# Shaping a nanobody against a DUF2188 protein

The target is a DUF2188 domain-containing protein from Mycobacteriaceae, and the sequence here may be just one domain of it. The site combines its N-terminal loop with a helix and short tail at its C-terminus.

Target: MSRPDINAGAWYLRARPDGSWDVCEPTTGEAYARVTGDPETGELRVSGDPIAGEAGAEAVRRFLRQFVP

Starting nanobody: QVQLVQSGGGLVQAGGSLRLSCAASVRDGIITLMGWYRQAPGKQRELVADINLGGSTEYADSGKGRFTISRDNAKNTVYLQMNRLKPEDTAVYYCHAFSIGRNAGEAWGQGTQVTVSS

The two are predicted to dock like this:
């Protein structure tokens, strides 16, 4: 259940214990969105600010690509 | 912490070929995923192809069968061979890489213009 934070540049994704990520503004740490869902199927849901949420979901999708055999 | 340097690109006639290269350097960690995205004016940036450390590839439908991604893990360099280019392939192409060390991180290259004339 250990997922890393993801530095996506414009956004910083802070991993949560439940396997989701908060999409945070990197200098303040303020969360603008959350990315949740089942990473094994690639189905992600976003909540919060739609711009931050979509950017966060895209970063998570790229992060997950590295584990596909 | 990942730095990417792209090369290749330019102007080519429809039906022609181009090869893009992107070299990555990382201070801490390893480069686990590399890939290519593109963005045409007025459109969203879209995946073209990626390749992970184990060699698994993904291709967008628009370039499937015409584009080939490969990587040289010793050089941390990814290549995109683009054949039978169409005017619709005109875009700025961006290299992308993910690294894993203490935490995960990603970086984007500076971009290179590919222009396919009819």
């Amino acid at each position: 259940m250990s997922r890393p934070d993801i530095n996506a540049g414009a956004w910083y994704l802070r991993a949560r214990p439940d396997g989701s990520w908060d999409v945070c503004e990197p200098t303040t740490g303020e969360a603008y969105a959350r990315v949740t869902g089942d990473p094994e199927t690639g189905e992600l849901r976003v909540s919060g600010d739609p711009i931050a949420g979509e950017a966060g979901a895209e970063a998570v999708r790229r992060f997950l690509r590295q584990f596909v055999p | 912490q990942v730095q990417l340097v792209q090369s290749g690109g330019g102007l080519v006639q429809a039906g022609g070929s181009l090869r893009l290269s992107c070299a990555a350097s990382v201070r801490d960690g390893i480069i686990t995923l590399m890939g290519w995205y593109r963005q045409a004016p007025g459109k969203q940036r879209e995946l073209v192809a990626d390749i992970n450390l184990g060699g698994s590839t993904e291709y967008a439908d628009s370039g499937k069968g015409r584009f080939t991604i490969s990587r040289d893990n010793a050089k941390n360099t990814v290549y995109l061979q683009m054949n039978r280019l169409k005017p619709e392939d005109t875009a700025v192409y961006y290299c992308h890489a993910f690294s894993i060390g203490r935490n995960a991180g990603e970086a984007w290259g500076q971009g290179t213009q590919v222009t396919v004339s009819s």

Numbering runs sequentially along each chain rather than following an antibody scheme. Whether a mutation strengthens, weakens or maintains binding is decided by computation, and the structures too are predicted, not measured. Each step mutates the nanobody that is best so far, called the parent.

## 1. Positions 33, 51 and 58

What follows from L to A at position 33, I to N at position 51 and E to G at position 58? In CDR1, L33 rests against target R62 and R65. In CDR2, I51 grazes R65 and E58 forms a salt bridge with it.

The variant scores far below the parent and has no reliable modelled placement. Stripping both nonpolar cover and a countercharge from R65 is a plausible cause, though the mutations cannot be separated.

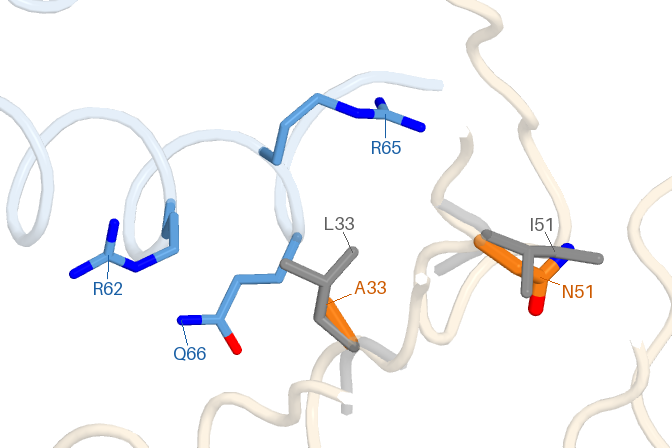
L to A at position 33 and I to N at position 51 are overlaid on the parent's pose near target R62, R65 and Q66, with old side chains gray, new ones orange and target residues blue. Only one of the repeated predictions is pictured each time, with dashes for its possible hydrogen bonds; a bond that most other predictions lack is treated as absent in the text.

## 2. Positions 32, 52 and 100

How does the nanobody take T to E at position 32, N to L at position 52 and I to G at position 100? T32 hydrogen-bonds to target Q66, N52 to the backbone of target R65 and V68, and I100 lies against target F63 and Q66.

It underperforms heavily in silico, with no trustworthy pose. Leucine cannot reproduce asparagine's side-chain hydrogen bonds and glycine offers no side chain to pack, but any of the three may be responsible.

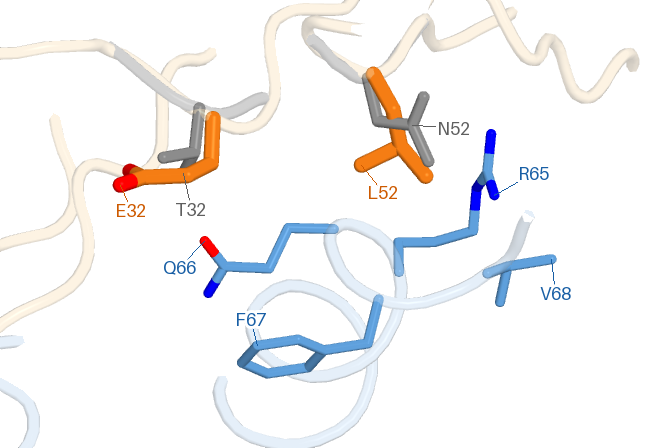
N to L at position 52 and T to E at position 32 are overlaid on the parent's pose beside target R65, Q66, F67 and V68.

## 3. Position 98

In CDR3, F98 sits against target I6, R62 and F63, between loop and helix. What does F to V at position 98 do?

The design falls far below the parent, and its docking becomes uncertain. Valine is also hydrophobic, so the position probably needs the ring's reach and broad face.

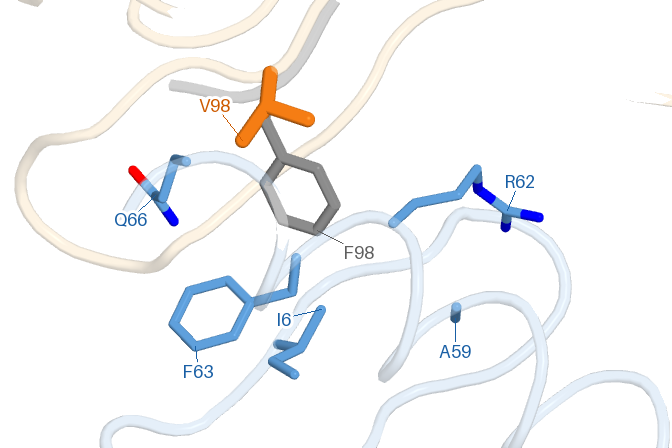
F to V at position 98 is shown with target I6, A59, R62, F63 and Q66.

## 4. Position 106

E106 pairs backbone to backbone with target N7, touches A8 and forms a salt bridge with R62. What comes of E to D at position 106?

This variant outperforms the parent in silico and replaces it. The shorter D106 keeps the backbone bond and salt bridge, and lies against R62 instead of A8. Elsewhere, nanobody T32 loses its hydrogen bond to Q66, and D50 and N52 lose some packing. The contacts do not explain the gain.

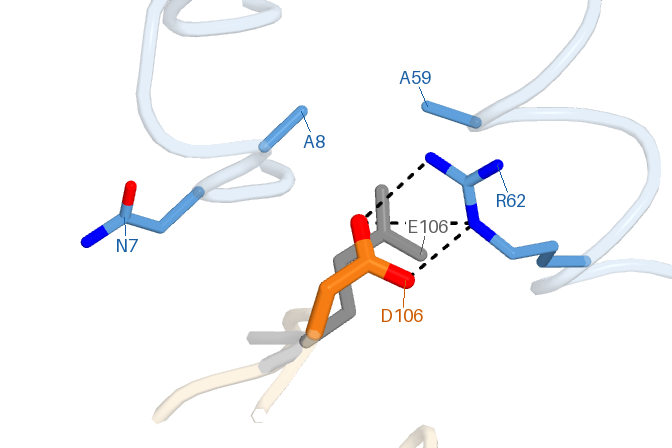
E to D at position 106 is shown with target N7, A8, A59 and R62.

## 5. Position 56

S56, in CDR2, hydrogen-bonds through its backbone to target R65 and also bonds to the backbone of target P69. How does S to W at position 56 fare?

It scores far below the parent, and no dependable complex emerges. Tryptophan likely crowds the target's tail while giving up serine's hydroxyl.

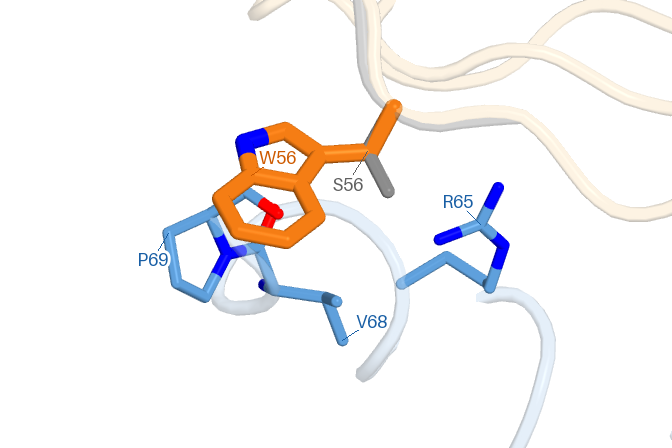
S to W at position 56 is overlaid on the parent's pose near target R65, V68 and P69.

## 6. Positions 51, 56 and 105

What about I to T at position 51, S to A at position 56 and G to E at position 105? I51 brushes target R65, S56 bonds to R65 and P69, and G105 skims target I6 and N7.

Together they underperform by a wide margin in silico. T51 has no lasting contact, E105 only grazes N7, and A56 keeps the backbone bond to R65 but loses the bond to P69. Nanobody F98 also leaves R62, although T32 and A104 gain contacts. The missing hydroxyl may matter, but it is not tested alone.

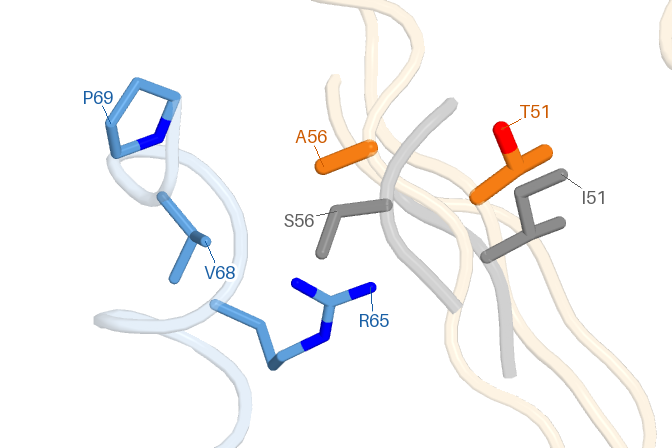
S to A at position 56 and I to T at position 51 are shown with target R65, V68 and P69.

## 7. Positions 32, 56 and 58

T32 leans on target Q66, while S56 and E58 both engage target R65. What results from T to S at position 32, S to I at position 56 and E to V at position 58?

The trio lands far below the parent, without a credible pose. Two polar partners of R65 become branched hydrocarbons, which plausibly leaves the arginine unsatisfied. The effect of S32 cannot be read separately.

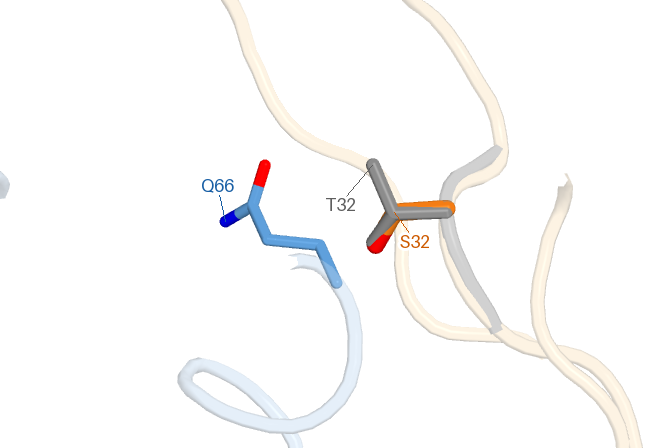
T to S at position 32 is overlaid on the parent's pose next to target Q66.

## 8. Positions 103, 105 and 106

N103 has no stable target contact, G105 skims target I6 and N7, and D106 holds N7 and R62. How do N to P at position 103, G to T at position 105 and D to E at position 106 work out?

The combination scores above the parent and is carried forward, undoing step 4's mutation. P103 settles against target D5, N7 and Y12, T105 meets N7, and E106 regains A8 while keeping its bonds. Nanobody R102 now bonds to the backbone of target S2, and T32 and N52 recover contacts with Q66, though A104 leaves target P4. Proline may stiffen CDR3 in a shape that suits the target's loop, but no mutation earns the credit alone.

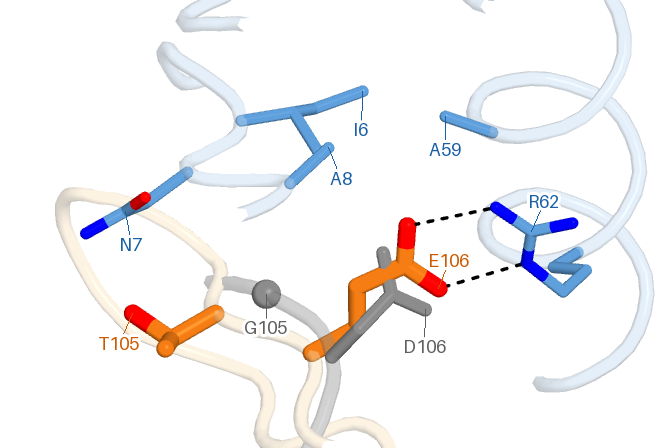
D to E at position 106 and G to T at position 105 are shown with target I6, N7, A8, A59 and R62.

## 9. Position 56

In this parent, S56 bonds to target R65 through both backbone and side chain. What is the effect of S to L at position 56?

It underperforms severely in silico. L56 touches target V68 and P69 but loses the bonds to R65, and nanobody N52 and L33 shed contacts with the helix. Nonpolar packing seems a poor substitute for a small hydrogen-bonding residue here.

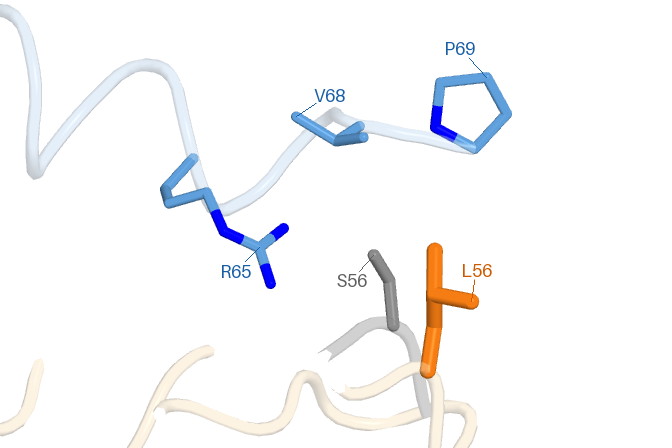
S to L at position 56 is shown with target R65, V68 and P69.

## 10. Position 103

P103 nestles against target D5, N7 and Y12. Where does P to S at position 103 lead?

The variant scores below the parent. S103 retains only D5. Nanobody I100 and A104 gain packing, but S56 loses its bonds to R65 and L33 leaves R62. Proline's ring probably supplies both contact surface and backbone restraint.

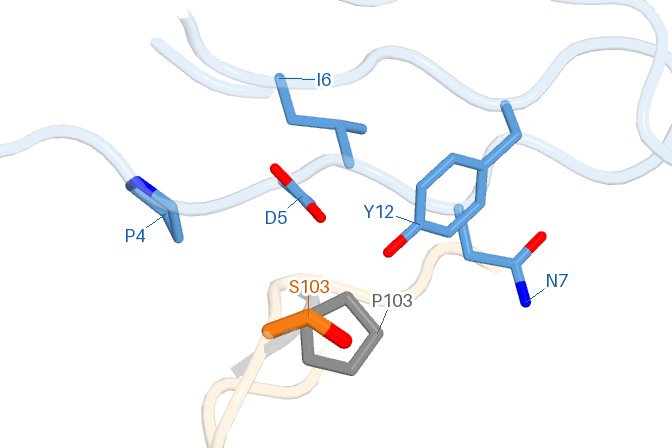
P to S at position 103 is shown with target P4, D5, I6, N7 and Y12.

## 11. Position 105

T105 rests on target N7. How does T to P at position 105 compare?

It underperforms in silico. P105 scarcely reaches N7, and nanobody L33 loses R62 while F98 gains Q66. Proline may constrain the backbone awkwardly between A104 and E106, which both pair with the target's loop.

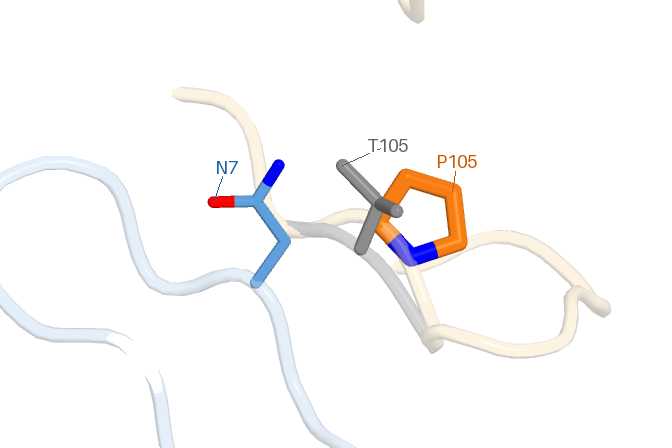
T to P at position 105 is shown beside target N7.

## 12. Position 33

L33 lies against target R62 and R65. What happens with L to N at position 33?

The design scores far below the parent and cannot be placed with confidence. Asparagine is close to leucine in size but polar, suggesting that these arginines favor a nonpolar neighbor along their hydrocarbon stems.

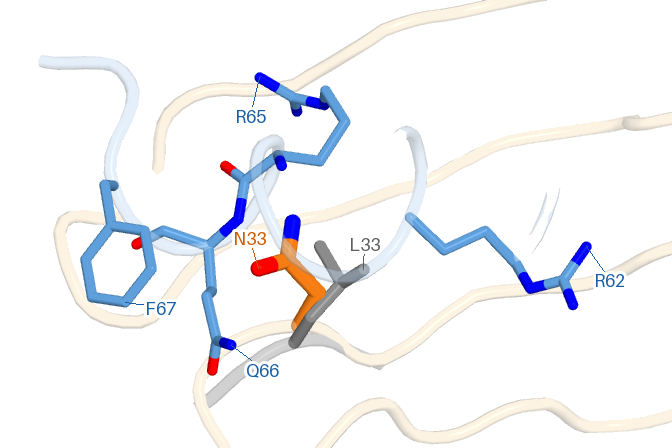
L to N at position 33 is overlaid on the parent's pose near target R62, R65, Q66 and F67.

## 13. Positions 52, 58 and 98

N52 bonds to the backbone of target R65 and V68, E58 pairs with R65, and F98 contacts target I6, R62 and F63. What do N to Q at position 52, E to R at position 58 and F to R at position 98 bring?

They underperform drastically in silico, leaving the pose unresolved. Adding positive charges beside target arginines probably causes repulsion, and the aromatic ring is gone too. Glutamine's share is unknown.

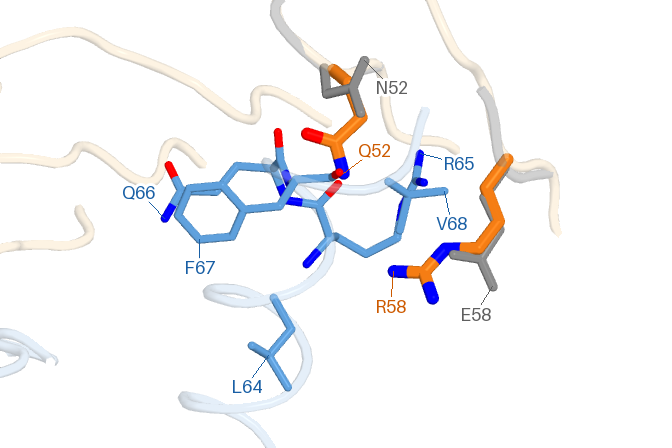
N to Q at position 52 and E to R at position 58 are overlaid on the parent's pose near target L64, R65, Q66, F67 and V68.

## 14. Position 106

E106 engages target N7, A8 and R62. What does E to I at position 106 yield?

It scores far below the parent. I106 keeps the backbone bond to N7 and touches target I6, A8 and A59, but the salt bridge disappears. Nanobody D50 takes up R62 and Y37 reaches the target's own E58, while N52, R102 and A104 lose contacts. Since both acids serve here, the lost charge is the likely cause.

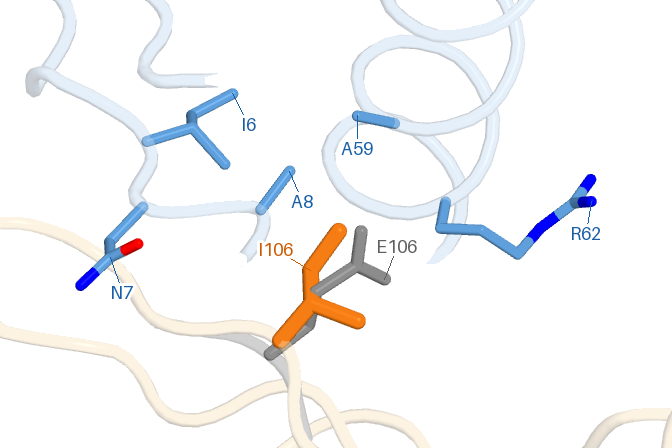
E to I at position 106 is shown with target I6, N7, A8, A59 and R62.

## 15. Position 32

T32 touches target Q66 and hydrogen-bonds to it. What follows from T to G at position 32?

The variant outperforms the parent in silico and takes its place. G32 hardly meets Q66, but the backbone of nanobody L33 now bonds to that glutamine, and F98 gains contact with it. Removing the side chain may let Q66 settle closer to the CDR1 backbone.

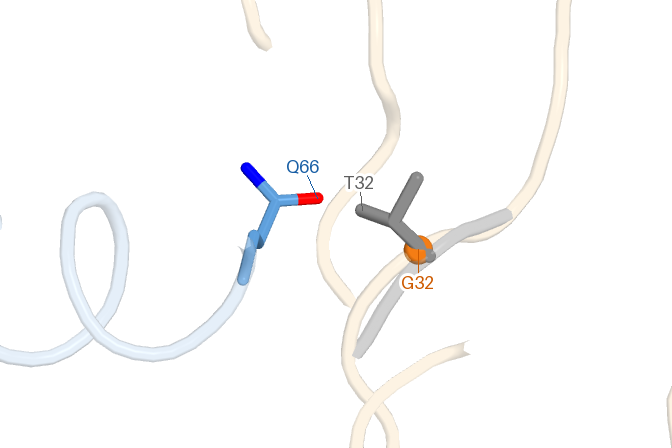
T to G at position 32 is shown beside target Q66.

## 16. Position 32

G32 just grazes target Q66. How does G to D at position 32 turn out?

It scores below the parent. D32 presses against Q66 and nanobody H96 gains a hydrogen bond to target R62, but L33's backbone bond to Q66 vanishes. As with threonine, a side chain here seems to obstruct that bond.

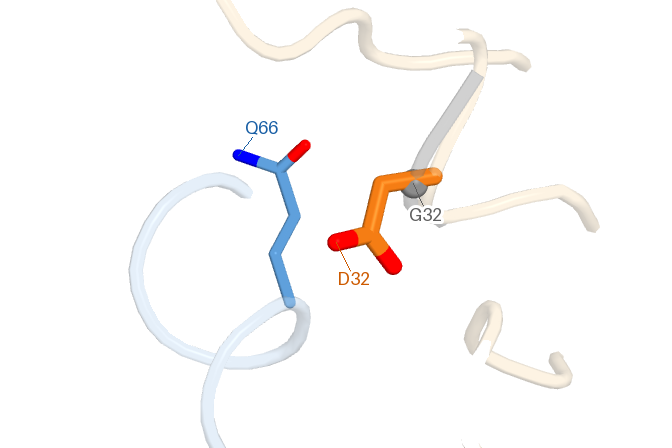
G to D at position 32 is shown beside target Q66.

## What this target wants

The best design comes from step 15 and scores far above the start, with a confidently predicted interface. It carries T to G at position 32, N to P at position 103 and G to T at position 105.

Final nanobody: QVQLVQSGGGLVQAGGSLRLSCAASVRDGIIGLMGWYRQAPGKQRELVADINLGGSTEYADSGKGRFTISRDNAKNTVYLQMNRLKPEDTAVYYCHAFSIGRPATEAWGQGTQVTVSS

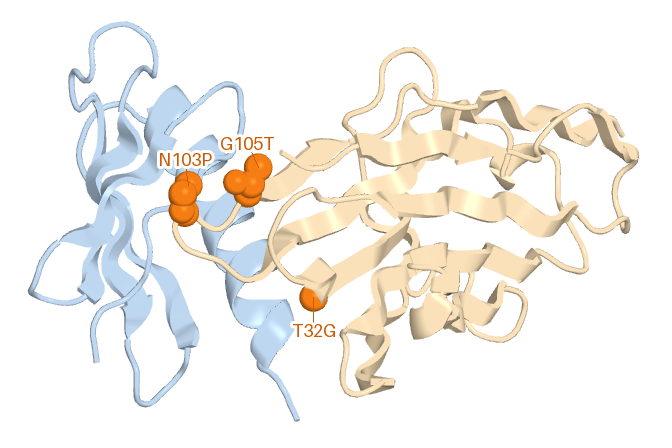
The whole final complex shows the target in pale blue, the nanobody in pale orange and the side chains that differ from the start as orange spheres.

Along the target's helix, the predictions favor giving R62 and R65 both nonpolar cover and acidic partners. On the nanobody, that means leucine at 33, an aromatic ring at 98 that also reaches target I6 and F63, and an acid at 106 for R62. Small, polar S56 bonds to R65, and glycine at 32 appears to make room for target Q66. Nanobody D50 and E58 pair with R65, and N52 holds the target's backbone, though none of these is tested alone.

Along the target's N-terminal loop, the predictions favor backbone pairing through nanobody A104 and E106, with proline rather than serine at 103 and threonine rather than proline at 105. They disfavor bulky hydrophobic residues at 56, a polar residue at 33, a small one at 98, loss of the charge at 106 and, more tentatively, positive charges facing the arginines.